Designing a Minibinder for Bacterial Adenine DNA Glycosylase

How does a small protein grip a surface where arginines and lysines surround a patch of tyrosine and methionine? Charged groups need partners or water, nonpolar groups favor burial, and a binder must accommodate both within a few helical turns. This is the problem posed by our site on bacterial adenine DNA glycosylase, a DNA repair enzyme.

Target sequence: MSFTRKLLAWYTRNGRDLPWRSTRNPYAILVSEFMLQQTQVSRVLEYFPRFMARFPTIEKLAGARAKAVMEEWDGLGYYARARNLHKLARVVSKTHAGRISDKPDELQQLPGVGRYTAGAVACFAYEKPVPTVDTNVRRVLGRVFGAKDVWKLAERLVPRNGQRAWRFNQALMELGALVCTARKPKCPECPVRNDCLAVRSGAQIRSPRAAHPR

Starting minibinder, 92 residues: MSDDDDDDEDEEDRKERFEELIERYEQMPKNFRDDLEAVEEFLEESDDGGDLSGNDVLIIFKYVLRSLVQQFVKNSKDLLEFIEENPDFRFR

Here is the predicted structure of the unmutated complex.
């Protein structure tokens, strides 16, 4: 069974039910991605629903007072994110008729949107078969494949079918968050442990002294 | 015996973890500078008749300072824990 099939089967059984995964609304996905920058999921779960309730559309956010936006961000930290998101909403409402682009290159022109966030919107909102590489994905692909150029590898691995690409990118991030963690990865529980270069290298190194190359 | 077999993997894991902790420190000053830039922009908007009063800008600046202190405390606690758990750690 291929790496992708094992990963997707695991994600079906183990993927968390997160609010931003239950929608294809590009605005909601952008909000979640801005909040998730340097912020734990547990914290974002506290702020995301309240923010969306107060600013349910990009037009409502664009028309909001800066004070109101900052009030809903209070305690989340990294306040430049809130300012950039507010500027983004104004740009999209004024110059794009409220439409958030499905093209990564156009998305990257928006305030606060880098390569990862552009791919995340294109994939998670519009099901475009593009890679998303965050710190979790970089760690997973680096460990499993020994990848030096993680973006190039992710591009080769992402399924061409948009629905599978969506699930694949979510599954990679989820694997890094729940199993292939930075500290003490849970390799016995990992669905791709038999494909993993780091596990095979560790298993070879960990052979009993009597069984080691003599 | 098994301790010897784990040394290289443990060392690579510790190096990766240390680099992640250092990256958080390196990111912290950038995040603070970005937040200060945002505060400056809010101040300019306040002077130009924007939505925020000067007092509102001061309240936002207080949030930024609180965040900096919280980040510093958290990152320092994590780094100190790493040092205490890995007294023999070497970069090479």
């Amino acid at each position: 069974m291929s790496f992708t099939r094992k990963l997707l089967a695991w994600y079906t059984r183990n993927g968390r039910d997160l609010p931003w995964r239950s929608t294809r609304n590009p605005y909601a996905i952008l909000v979640s991605e801005f909040m998730l920058q340097q912020t734990q999921v547990s914290r974002v779960l506290e702020y995301f629903p309240r923010f969306m309730a107060r600013f349910p559309t990009i037009e409502k956010l664009a028309g909001a007072r800066a004070k109101a936006v900052m009030e809903e961000w209070d305690g989340l930290g990294y306040y430049a994110r809130a300012r950039n998101l507010h500027k983004l909403a104004r740009v999209v409402s004024k110059t794009h008729a409220g439409r958030i682009s499905d093209k990564p290159d156009e998305l990257q022109q928006l305030p606060g949107v880098g390569r990862y966030t552009a791919g995340a919107v294109a994939c998670f909102a519009y099901e475009k078969p593009v890679p998303t590489v965050d710190t979790n994905v970089r760690r997973v692909l680096g460990r499993v494949f020994g990848a030096k150029d993680v973006w190039k590898l992710a591009e080769r691995l992402v399924p061409r079918n948009g629905q599978r690409a969506w699930r694949f990118n979510q599954a990679l991030m989820e694997l890094g968050a729940l199993v292939c963690t930075a500290r003490k990865p849970k390799c016995p529980e990992c669905p791709v442990r038999n494909d993993c270069l780091a596990v095979r290298s560790g298993a070879q190194i960990r052979s009993p002294r009597a069984a080691h190359p003599r | 015996m098994s301790d010897d077999d784990d040394d290289d993997e443990d060392e690579e894991d510790r190096k990766e973890r240390f680099e992640e902790l250092i990256e958080r420190y390196e990111q912290m000053p950038k995040n603070f500078r970005d937040d200060l830039e945002a505060v400056e922009e809010f101040l300019e908007e306040s002077d130009d008749g924007g939505d925020l009063s000067g007092n509102d800008v001061l309240i936002i600046f207080k949030y930024v300072l609180r965040s900096l202190v919280q980040q510093f405390v958290k990152n320092s606690k994590d780094l100190l824990e790493f040092i205490e758990e890995n007294p023999d750690f070497r970069f090479r």

All structures and outcomes here come from computational prediction, and real binding may differ. Each mutant is built on and compared with the baseline, the best design so far.

1. What does E45S do in the binder's first helix? It is predicted to be harmful. Glu45 forms a salt bridge with the target's Arg83, whereas the serine mutant has no reliable pose. Serine is short and uncharged, so it may give up that attraction without offering anything in return.

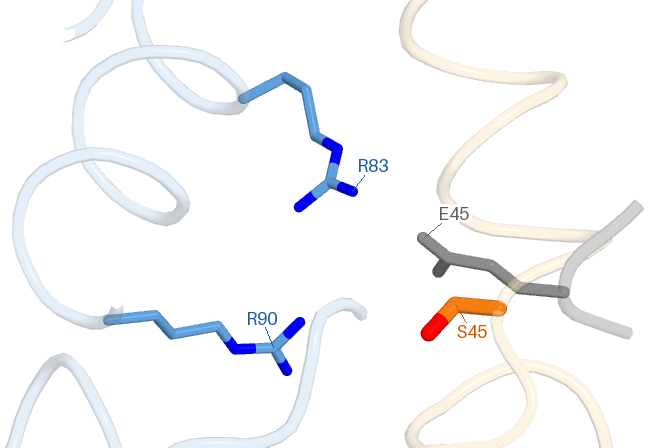
E45S near target Arg83 and Arg90, with the old side chain gray, the new one orange and target residues blue, as in all close-ups. Dashes in these pictures mark polar contacts in a single prediction; the description keeps to bonds found in a majority of the models.

2. How does Q71R fare in the second helix? Predicted affinity falls. Gln71 hydrogen-bonds to the target's Tyr78 and rests against it, but with arginine the binder cannot be placed with confidence. Added positive charge may be unwelcome on so basic a surface.

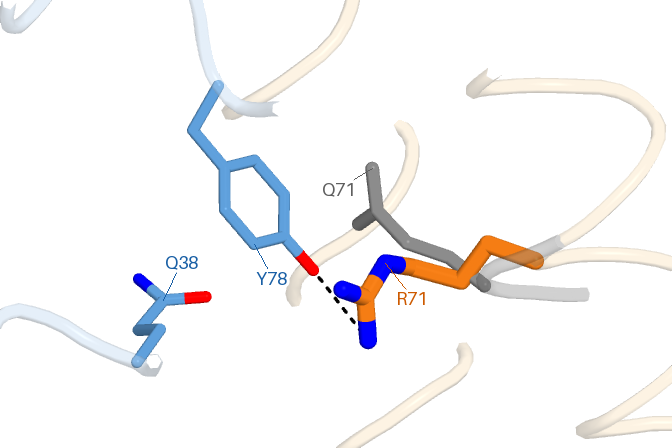
Q71R beside target Gln38 and Tyr78.

3. What about Y63V/Q71K, both in the second helix? The modelled interaction gets weaker. In the baseline, Tyr63 lies against the target's Asp74 and Tyr79, and Gln71 engages its Tyr78; the mutant's pose is uncertain. Valine shortens one side chain while lysine again makes position 71 positive, and either could be responsible.

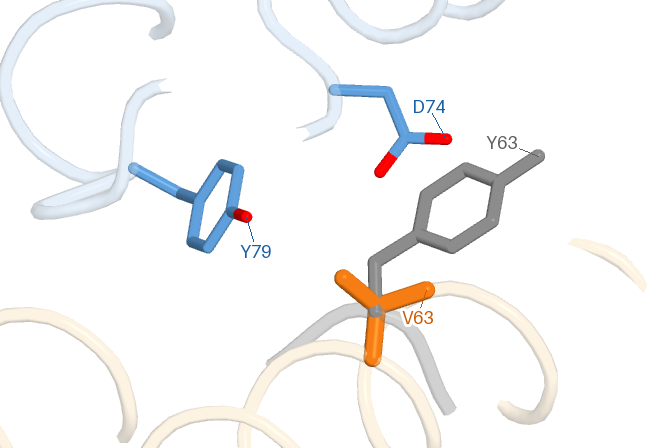
Y63V with target Asp74 and Tyr79.

4. And Y63M on its own? This mutant is predicted to bind more tightly and becomes the baseline. The binder shifts, and Met63 keeps the tyrosine's contacts with target Asp74 and Tyr79 while also reaching target Met70. A flexible, nonpolar chain probably follows this surface better than a rigid ring.

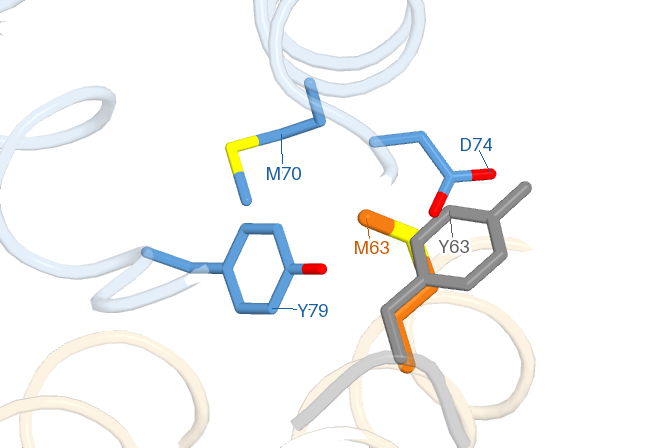
Y63M among target Met70, Asp74 and Tyr79.

5. Does Y25F, which removes a hydroxyl from the first helix, make a difference? It is predicted to be helpful and is carried forward. Neither ring touches the target consistently, and binder Gln71 actually loses its hydrogen bond and packing with target Tyr78. The contacts do not explain the gain.

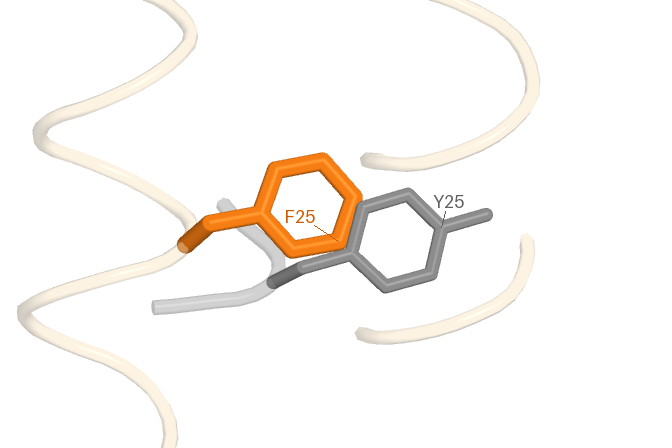
Y25F, with no target residue close enough to draw.

6. What happens with F42N in the first helix? Predicted affinity falls sharply. Phe42 sits against the target's Met70 and Arg83, while the asparagine mutant yields no dependable pose. Methionine and the carbon stem of arginine both offer greasy surfaces, which a small polar amide probably covers poorly.

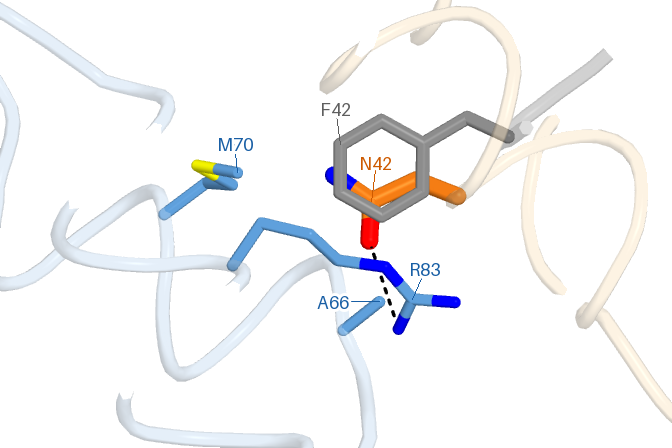
F42N facing target Ala66, Met70 and Arg83.

7. How does the neighboring mutation E41A turn out? The modelled interaction gets weaker. Glu41 forms salt bridges with the target's Arg83 and Lys87, but alanine retains only packing against Arg83. The binder moves, and its loop loses contact with target Arg65, Ala66 and Lys67. New contacts elsewhere, including a bridge from binder Glu45 to target Arg90, apparently fail to compensate.

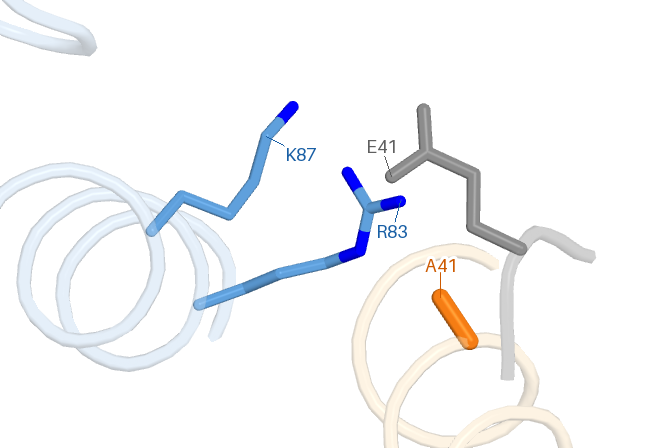
E41A next to target Arg83 and Lys87.

8. What follows from D10E, near the binder's amino terminus? It is predicted to be harmless, without any gain, so the baseline stays. The pose shifts, but the charge is preserved and neither acid makes lasting contact with the target.

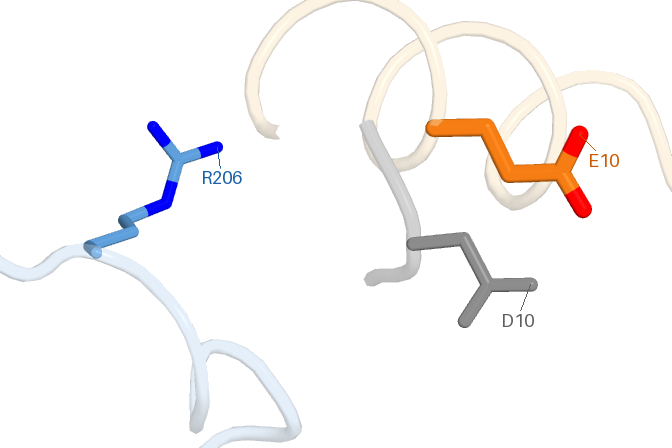
D10E in the vicinity of target Arg206.

9. What does A38P do within the first helix? It is predicted to be very harmful. Ala38 nestles against the target's Arg83, and with proline no convincing pose emerges. Proline lacks the backbone hydrogen that a helix uses for hydrogen bonding, so it probably distorts this part of the binding surface.

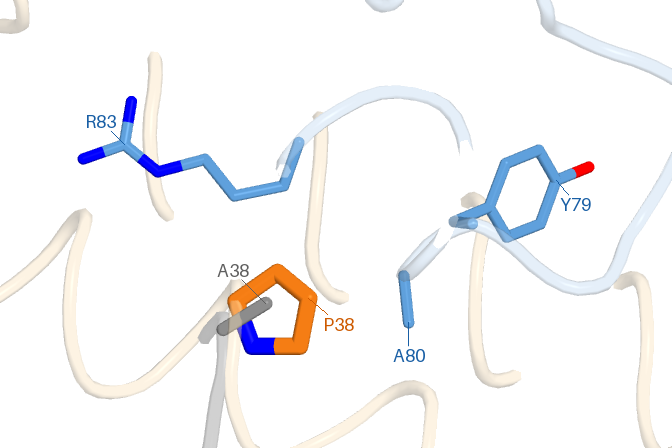
A38P alongside target Tyr79, Ala80 and Arg83.

10. Suppose we return to the second helix with M63H? This mutant is predicted to bind far more weakly. Like methionine, histidine touches the target's Asp74 and Tyr79, and it adds a hydrogen bond to Asp74. However, the pose shifts, and binder Val64 leaves target Tyr79 while binder Gln71 regains target Tyr78. The polar ring seems to fit poorly enough to outweigh its new bond.

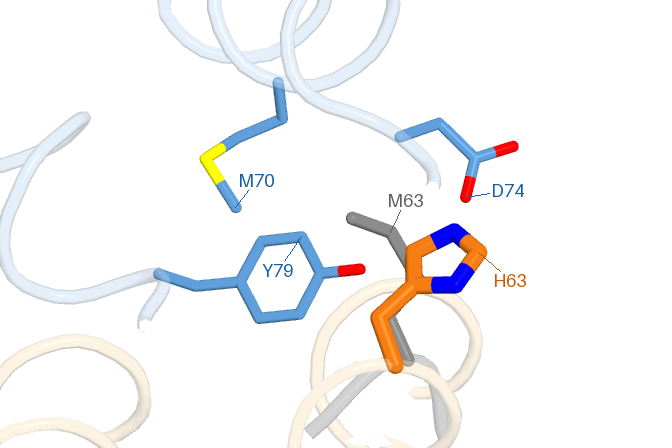
M63H amid target Met70, Asp74 and Tyr79.

11. What comes of A38I/F42H/M63F, spanning both helices? Predicted affinity drops steeply. The original three residues together cover target Met70, Asp74, Tyr79 and Arg83, whereas the mutant has no trustworthy pose. A branched chain at 38, a polar ring at 42 or a rigid ring at 63 could each disturb the fit, and we cannot separate their effects.

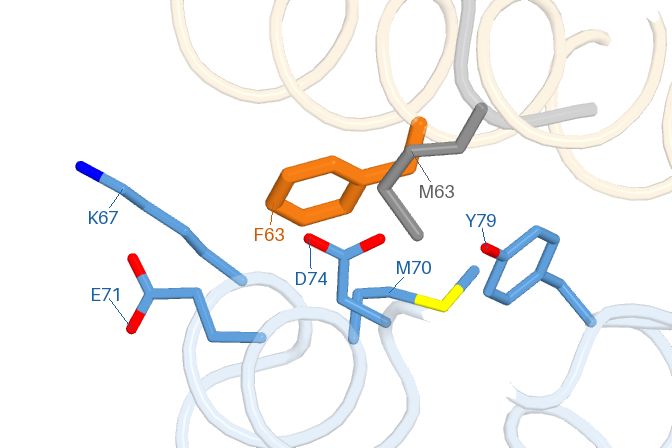
M63F with target Lys67, Met70, Glu71, Asp74 and Tyr79.

12. How about L36I/L52N, in the first helix and the loop after it? The modelled interaction gets much weaker. Position 36 makes no regular target contact either way, but Asn52 loses the leucine's hold on target Ala66 and Lys67. As the pose changes, binder Phe42 trades target Met70 and Arg83 for Lys67, and the backbone of binder Asp51 releases target Arg65. The loop may need a nonpolar residue, although L36I could also contribute.

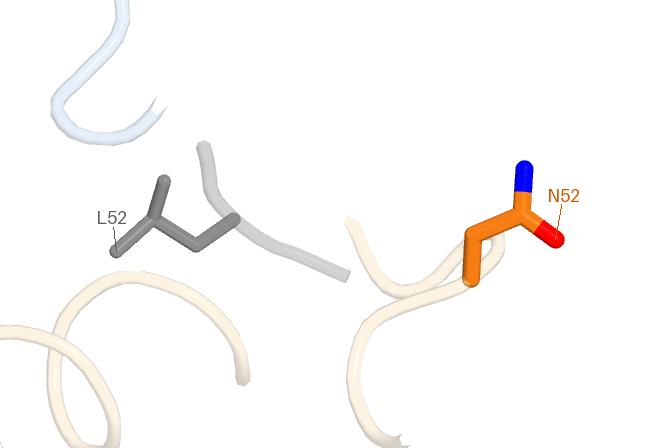
L52N, with the old binder laid onto the new pose and no target residue near enough to draw.

13. What does F42L/L52I bring to the same helix and loop? Predicted affinity rises, and both mutations enter the baseline. Their own contacts shrink: Leu42 keeps target Arg83 but loses Met70, and Ile52 only grazes target Ala66. Elsewhere, binder Asp34 gains a hydrogen bond and packing with target Tyr78, and binder Ser67 meets target Tyr79, though binder Glu41 stops packing against Arg83. Together, the two nonpolar replacements may let the helices settle better around the tyrosines.

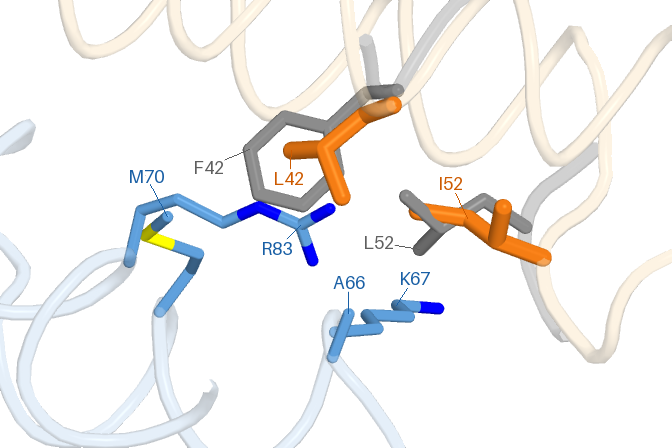
F42L/L52I with target Ala66, Lys67, Met70 and Arg83.

14. What is the effect of E20Q in the first helix? Predicted affinity is about unchanged, and the mutation is not kept. Glu20 forms a salt bridge with the target's Arg183, while glutamine merely brushes its Ala182. That bridge seems to contribute little, perhaps because water competes for both charges.

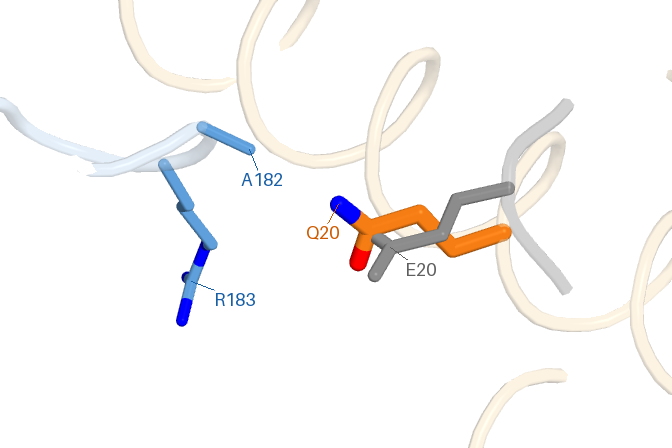
E20Q near target Ala182 and Arg183.

15. And E12A/E23R, which replaces two acids in that helix? The pair is predicted to be harmless but no improvement, so the baseline stands. Neither position holds a steady contact with the target before or after, which may explain why even a charge reversal is tolerated.

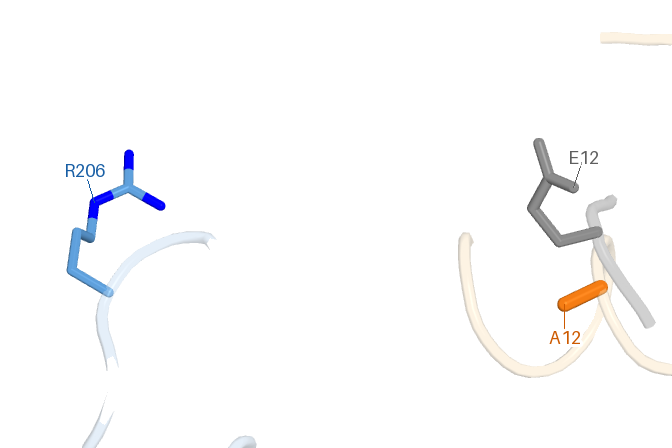
E12A in the neighborhood of target Arg206.

16. What happens with D35F, farther along the first helix? It is predicted to be severely harmful. Asp35 lies against the target's Tyr78 and Tyr79 and hydrogen-bonds to the backbone of its Tyr79 and Ala80. The phenylalanine mutant cannot be positioned reliably. Its ring cannot make those bonds and is probably too bulky for a place so near the target's main chain.

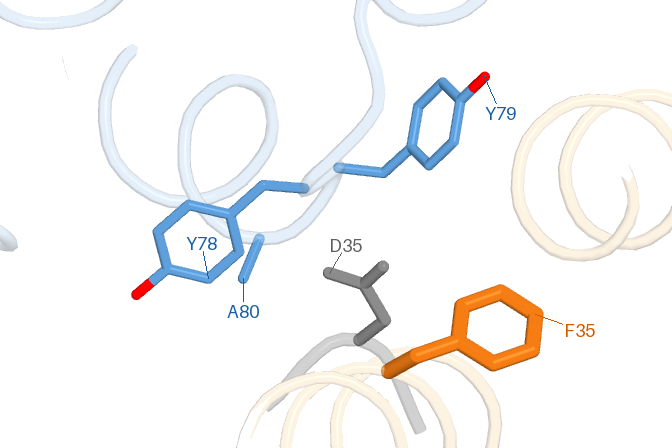
D35F with target Tyr78, Tyr79 and Ala80, the mutant laid onto the earlier design's pose.

17. How does A38M/E45I/D56E fare across the two helices? It is predicted to bind more tightly and becomes the baseline. Where Ala38 touched only target Arg83, Met38 also reaches Met70 and Tyr79. Glu56 stays against target Lys67 but moves its salt bridge from there to Arg65. Ile45 gives up the bridge to Arg83 and scarcely contacts it, so an acid at 45 is dispensable in this combination. Broader nonpolar packing is a plausible benefit, but no single mutation can be credited.

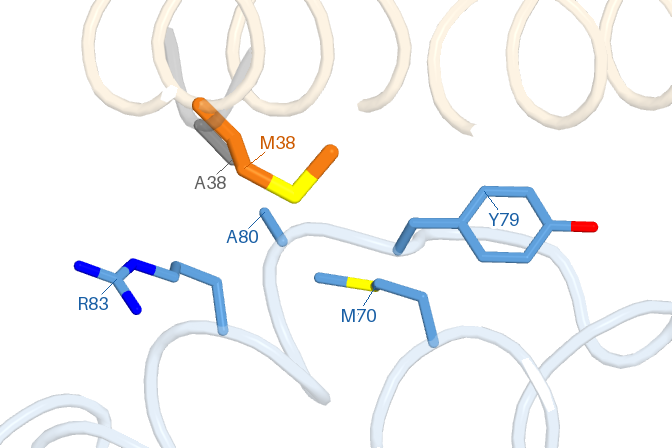
A38M against target Met70, Tyr79, Ala80 and Arg83.

18. What do the conservative mutations E56D/I59L/V64L do in the second helix? The modelled interaction gets far weaker. Yet the contacts persist: position 56 still engages target Arg65 and Lys67, position 59 still skims Lys67, and position 64 still rests on target Tyr79. Binder Ser67 even gains a hydrogen bond to Tyr79. These contacts leave the loss unexplained.

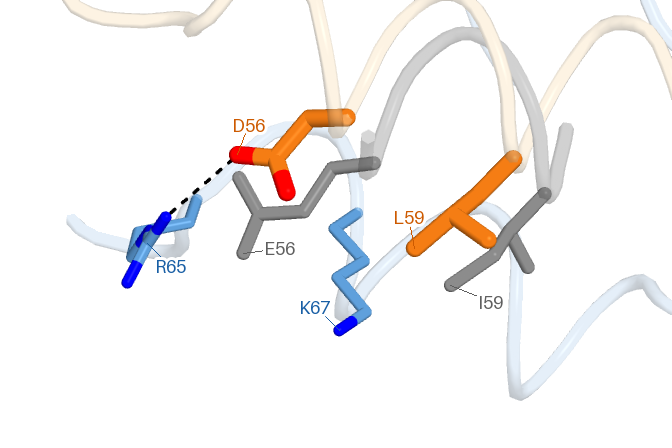
E56D/I59L beside target Arg65 and Lys67.

The best design is therefore mutant 17, which carries Y25F/A38M/F42L/E45I/L52I/D56E/Y63M. It has a confidently modelled interface and is predicted to bind far more tightly than the starting design.

Final sequence: MSDDDDDDEDEEDRKERFEELIERFEQMPKNFRDDLEMVEELLEISDDGGDISGNEVLIIFKMVLRSLVQQFVKNSKDLLEFIEENPDFRFR

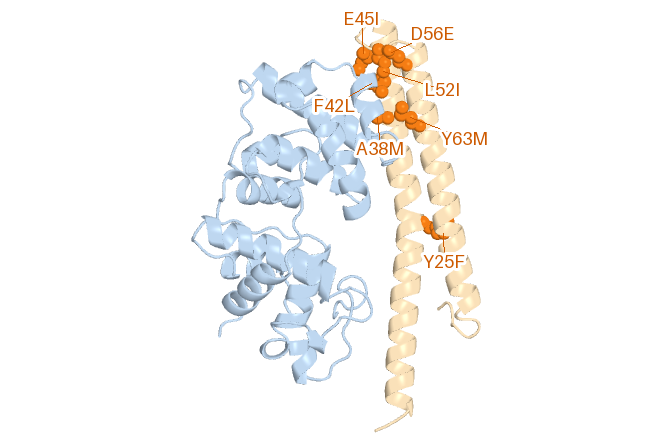
The final complex, with the target pale blue, the binder pale orange and side chains that differ from the start as orange spheres.

So what does this target want? The predictions favor nonpolar cover for its Met70, Tyr79 and the stem of Arg83. The binder supplies flexible methionines at 38 and 63, supported by Leu42, Ile60 and Val64, and keeps a nonpolar residue at loop position 52.

Around that patch, the predictions favor well-placed acids. Binder Asp35 bonds to the backbone of target Tyr79 and Ala80, Asp34 bonds to target Tyr78, Glu41 pairs with target Arg83 and Lys87, and Glu56 pairs with target Arg65. Charges at binder positions 12, 20 and 23 appear to matter less.

They argue against proline at binder position 38, a bulky ring at 35, polar replacements at 42 or 52, histidine at 63, positive charge at 71 and removal of the acid at 41, with the case at 52 resting on a double mutant. Throughout, they favor the fit of the whole surface over any one added hydrogen bond.